Interviewer: A proline at the start of a helix, with a loop nearby, marks this site on an Arm DNA-binding domain-containing protein from Flavobacteriales. The binder is a nanobody, and both chains are numbered sequentially, without an antibody scheme.

The target is: MNKTFNLLFFIKKNKIRTNGTAPIYLRITIDGKAADIAAKRYIGPQKWDGKAHKALGNSQEARTLNVYLKTLEQQV

The starting binder is: EVQLVESGGGLVQPGRSLTLSCAASGFEVSSSWVGWYRQAPGKQRELVAAIISIGTEYADSVKGRFTISRDNAKNSIYLQMNSLRPEDTALYYCARIVFIGLVDSKIYWGQGTQVTVSS

A model of the two together, with the target as the first chain:
Amino acid sequence: MNKTFNLLFFIKKNKIRTNGTAPIYLRITIDGKAADIAAKRYIGPQKWDGKAHKALGNSQEARTLNVYLKTLEQQV
Amino acid sequence: EVQLVESGGGLVQPGRSLTLSCAASGFEVSSSWVGWYRQAPGKQRELVAAIISIGTEYADSVKGRFTISRDNAKNSIYLQMNSLRPEDTALYYCARIVFIGLVDSKIYWGQGTQVTVSS
Repeated sequence: MNKTFNLLFFIKKNKIRTNGTAPIYLRITIDGKAADIAAKRYIGPQKWDGKAHKALGNSQEARTLNVYLKTLEQQV
Repeated sequence: EVQLVESGGGLVQPGRSLTLSCAASGFEVSSSWVGWYRQAPGKQRELVAAIISIGTEYADSVKGRFTISRDNAKNSIYLQMNSLRPEDTALYYCARIVFIGLVDSKIYWGQGTQVTVSS
């Protein structure tokens, strides 16, 4: 059985709120079919590392968010 | 002092076009999160179009009809609105957004320019 499984955090830039932040989602892909789960966190688009799929920088706020995202990923 | 001055609003018939302009001062539009928001009567202010670093983003309701652009030499941004519909009626705001932290932002608003689409 040759199933593929992938997890990827991203922001939905088409759902930017009035304060300019975008929601973070976790994309779960199984055999090429994807479902998106809200991470229940928001971030300014300029503060998101689209290549590393996490918050940019080493501030306490960034480290806290990235730990939360990692924890959520491990619970999937 | 950051200032944003909108112009180009008015009353237009459905299906027609209108171009909004925003003259910016006190910051460089070329290096900033800038965009257009709108607020229809009884509704929350919503993002219409933005230039965010490496690209542009549009609300789903305006994709294919509206185009945001900027002119760095004039330090200005524009919203070209084509195929206008009555539901596009709103007060349109030019905005600059500056993030202090990951989520904490300061938004600089213009005064707004009214667009009314009516027969």

What kind of evidence do we have?

Designer: Structures and binding effects are all computed; none of these binders has been made or tested.

Interviewer: The first step is L102R, in the binder's CDR3 loop. The leucine nestles among target I43, K47, E61, A62 and L65, with backbone hydrogen bonds to G44 and E61. Does arginine weaken or strengthen the predicted grip?

Designer: It weakens it greatly, leaving no reliable bound arrangement. A long, charged side chain probably suits this largely nonpolar pocket poorly. The starting design remains the current lead, and each step builds on whichever design leads.

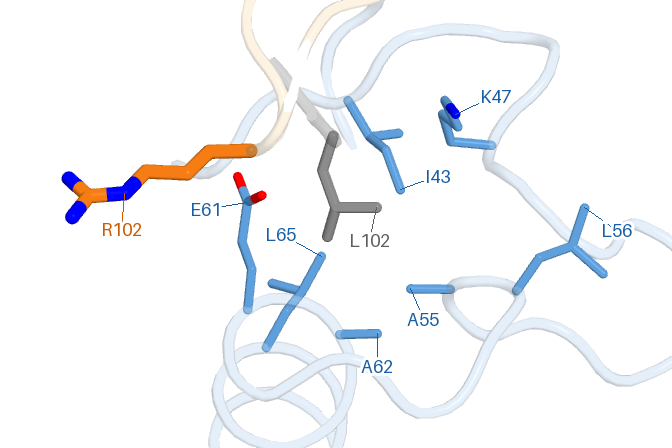
L102R overlaid on the earlier pose near target I43, E61 and L65, with the old side chain gray, the new one orange and target residues blue. Throughout, dashed lines are the polar contacts of just the one model drawn; only those that persist from model to model count as bonds in the text.

Interviewer: After L102I, which puts leucine's isomer in that pocket, how well does the nanobody bind?

Designer: Far less well, by prediction, and its placement is uncertain. Isoleucine is also hydrophobic but branches nearer the backbone, so shape seems to matter.

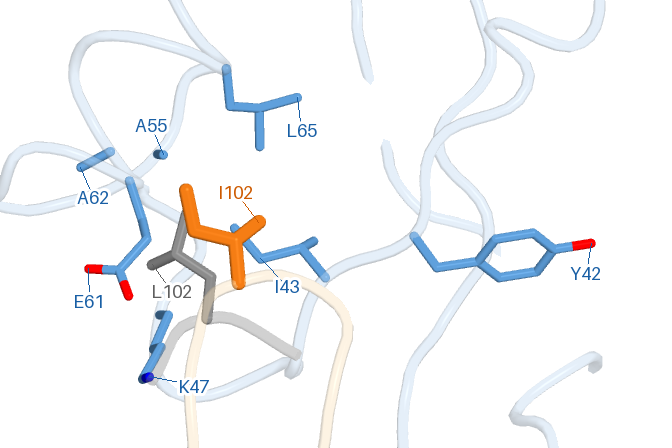
L102I with target I43, K47, E61, A62 and L65.

Interviewer: Next door, binder V103 only grazes target N19, T21, Y42, I43 and E61. True or false: relative to the current lead, V103F would favor binding.

Designer: False; it is predicted to disfavor binding heavily. No dependable complex emerges, perhaps because there is too little room for a ring.

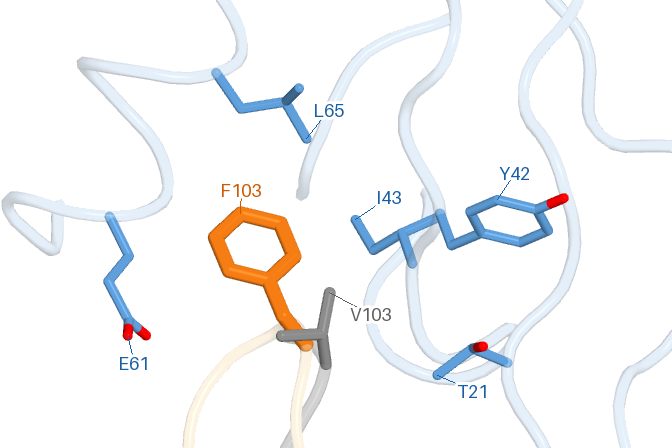
V103F with target T21, Y42, I43 and E61.

Interviewer: In CDR1, W33 rests against target I16 and Q46. Pick the word for binding with W33L: stronger or weaker?

Designer: Weaker, in the prediction. The new contacts are unresolved, but leucine may lack the flat aromatic face that suits this surface.

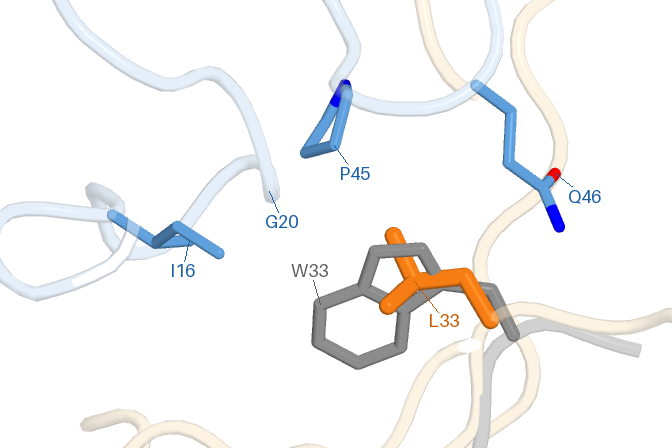
W33L with target I16, G20, P45 and Q46.

Interviewer: Back at binder V103, with its light contacts around target Y42, does V103I loosen or tighten the grip?

Designer: It loosens the computed grip, though less than phenylalanine does. The pose is doubtful, but even one extra carbon may crowd this spot. Light contact need not mean spare room.

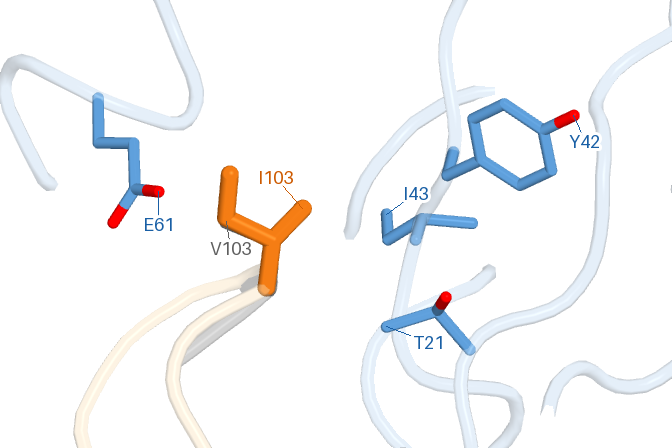
V103I with target T21, Y42, I43 and E61.

Interviewer: F99, in CDR3, lies across target G20, T21, G44, P45 and Q46. How is binding after F99S?

Designer: Much poorer, the prediction says, with no settled pose. Glycines leave their backbone exposed for a ring to cover, and small, polar serine presumably cannot span that surface.

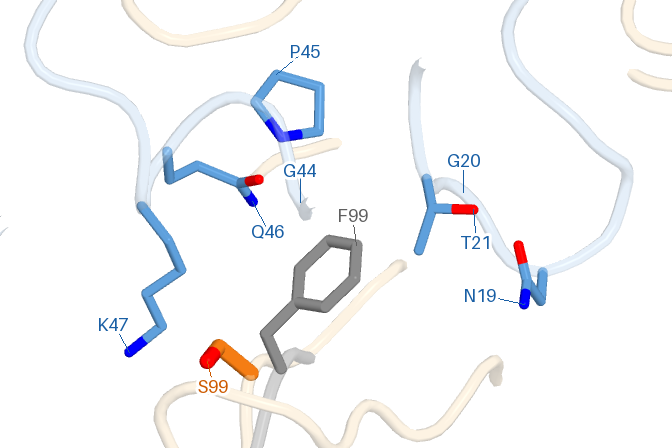
F99S overlaid on the earlier pose, with target G20, T21, G44, P45 and Q46.

Interviewer: G101, also in CDR3, brushes target K47 and E61. True or false: G101E would help binding.

Designer: False; predicted binding falls sharply, and the binder cannot be placed with confidence. The loop may need glycine's small size or backbone freedom, and target E61 could also repel the added acid.

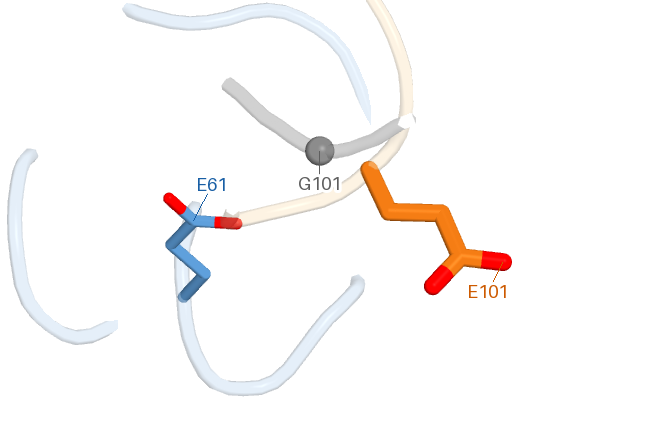
G101E overlaid on the earlier pose, with target E61.

Interviewer: L102F replaces the leucine held between target I43, A62 and L65 with a ring. Stronger or weaker?

Designer: Far weaker, as modelled, and without a trustworthy pose. With charged, differently branched and aromatic replacements all losing, the pocket appears to select leucine's particular shape.

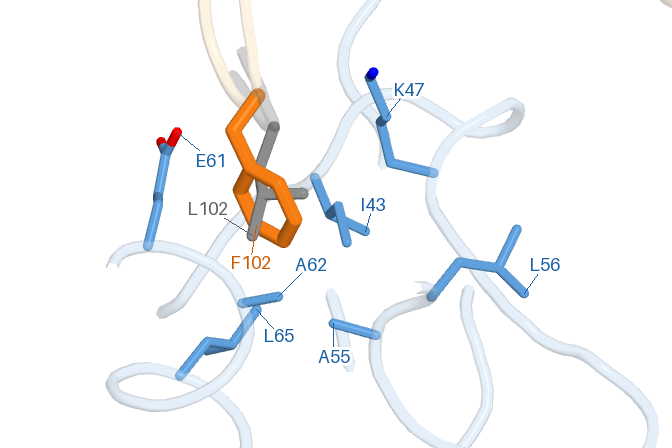
L102F with target I43, K47, E61, A62 and L65.

Interviewer: S105, in CDR3, hydrogen-bonds to the backbone of target N19. Does S105E weaken or strengthen the hold?

Designer: It is expected to weaken it severely. No clear docking results, but glutamate is probably too long for that close bond, and it lacks serine's hydroxyl donor.

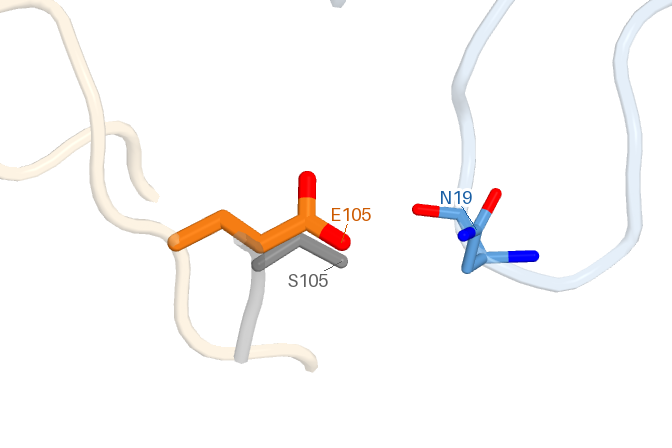
S105E overlaid on the earlier pose, with target N19.

Interviewer: In CDR2, I52 leans on the target's proline, P45. After I52D, how well does the design bind?

Designer: Better than before, by prediction, so I52D enters the current lead. The aspartate has no consistent target contact, while binder E57 gains a salt bridge to target K13. The benefit may be indirect, through a small shift in the loop; the aspartate's own contacts do not explain it.

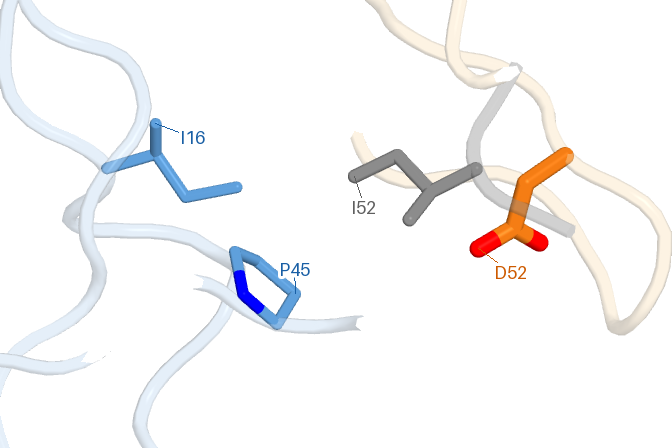
I52D with target I16 and P45.

Interviewer: In this lead, binder F99 touches target K47 as well as its earlier patch around G20 and P45. True or false: F99I would favor binding.

Designer: False; computed binding is far worse, and the geometry is uncertain. As with serine, losing the broad ring is the likely cost. Being hydrophobic does not seem sufficient.

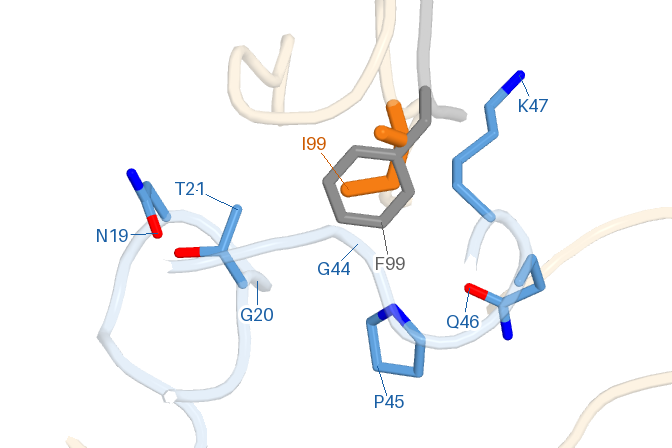
F99I with target G20, T21, G44, P45 and K47.

Interviewer: S105H puts histidine where serine bonds to the backbone of target N19. Is binding stronger or weaker?

Designer: Much weaker in the model, with no convincing complex. Histidine can form hydrogen bonds, but its ring probably cannot fit so close to the target loop.

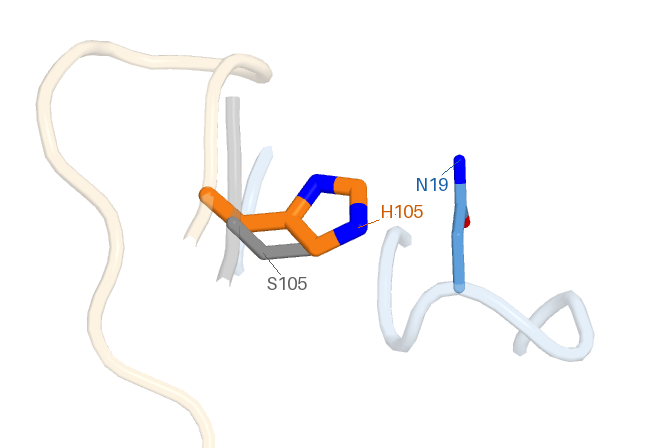
S105H with target N19.

Interviewer: Binder W33 still meets target I16 and Q46. Does W33F weaken or strengthen the grip?

Designer: It strengthens the predicted grip and joins I52D in the current lead. Phenylalanine keeps target Q46 and trades I16 for P45. Aromatic faces often stack well on proline, so a compact ring may sit better than tryptophan while offering a face that leucine lacks.

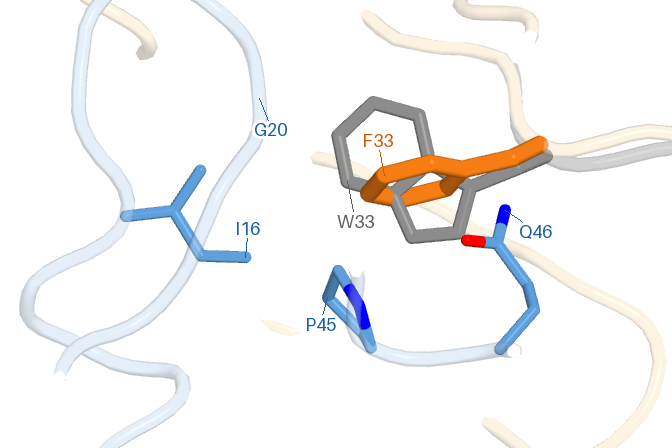
W33F with target I16, G20, P45 and Q46.

Interviewer: G101Q adds a neutral side chain at the glycine that skims target K47 and E61. How well does that variant bind?

Designer: Far less well than the current lead, according to the prediction, and its orientation is unclear. Charge alone therefore seems unlikely to explain the glutamate result. Both substitutions add bulk and restrict the backbone.

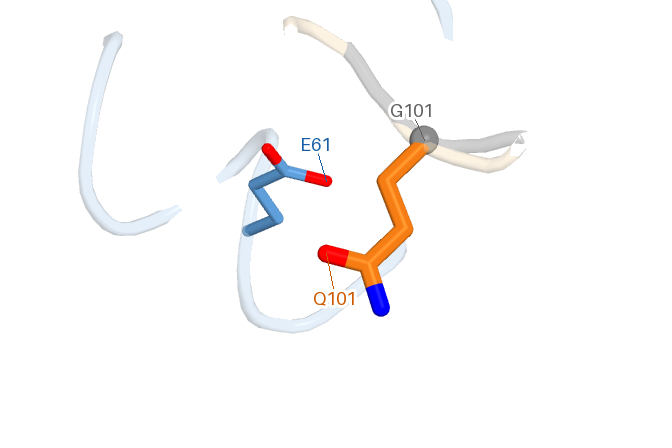
G101Q with target E61.

Interviewer: E57, in CDR2, lies against target K13, its salt-bridge partner at an earlier step. True or false: E57Y would favor binding.

Designer: True, and the predicted gain is large, so the current lead takes it on. Tyrosine keeps contact with target K13 and also reaches I16 and P45. Elsewhere, binder D52 now meets target Q46, and binder I97 meets target G20. The ring probably covers nonpolar surface that glutamate leaves open, including the lysine's hydrocarbon stem.

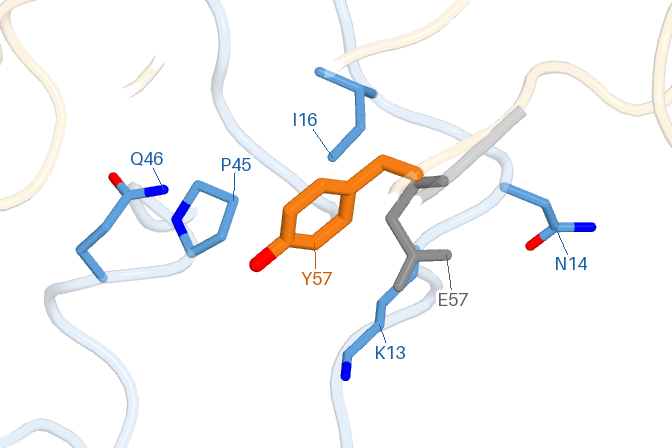
E57Y with target K13, I16, P45 and Q46.

Interviewer: S105T adds a methyl group to the serine bonded to target N19. Which word fits: stronger or weaker?

Designer: Weaker, as computed, so serine stays. Threonine keeps the backbone bond and also presses against target N19, while binder F33 gains target G20 and binder F99 gains target K47. These added contacts do not explain the loss. The methyl may strain a tight fit, consistent with the heavier losses for glutamate and histidine.

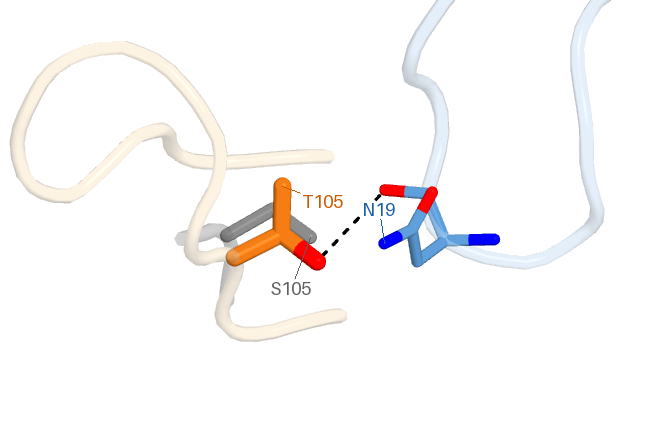
S105T with target N19.

Interviewer: Which design comes out best overall?

Designer: The one carrying I52D, W33F and E57Y. It is predicted to bind far better than the start, with a confidently modelled interface.

Its sequence is: EVQLVESGGGLVQPGRSLTLSCAASGFEVSSSFVGWYRQAPGKQRELVAAIDSIGTYYADSVKGRFTISRDNAKNSIYLQMNSLRPEDTALYYCARIVFIGLVDSKIYWGQGTQVTVSS

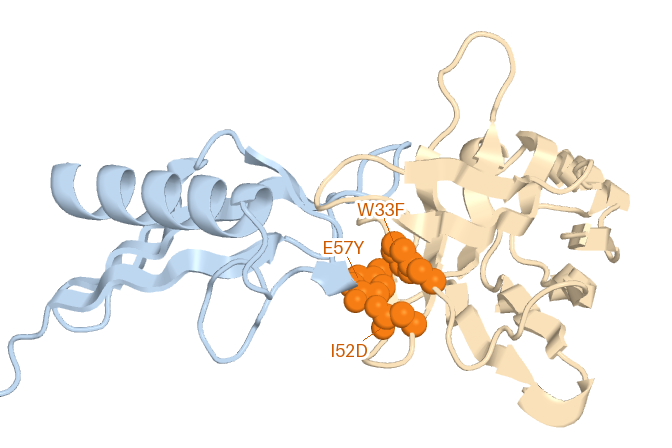
The whole final complex, with the target pale blue, the binder pale orange and the side chains from W33F, I52D and E57Y as orange spheres.

Interviewer: So what does this target want from a binder?

Designer: The predictions favor aromatic rings around target P45: phenylalanine at binder positions 33 and 99, and tyrosine at 57. At binder position 52 they prefer aspartate to isoleucine, and in the final complex it hydrogen-bonds to target Q46. In CDR3 they favor leucine at 102 for the pocket by target I43 and L65, with glycine at 101, valine at 103 and serine at 105.

The framework contributes too, though no step varies it. Binder Y37 and R45 hydrogen-bond to target T18, binder L47 covers target I16, and binder D60 makes a hydrogen bond to target N14 and a salt bridge to target K15.

In the binder, the predictions argue against removing the rings at 33 and 99, reshaping L102, or adding bulk at 101, 103 and 105. They favor keeping that closely fitted CDR3 intact while CDR1 and CDR2 supply flat faces around the target's proline.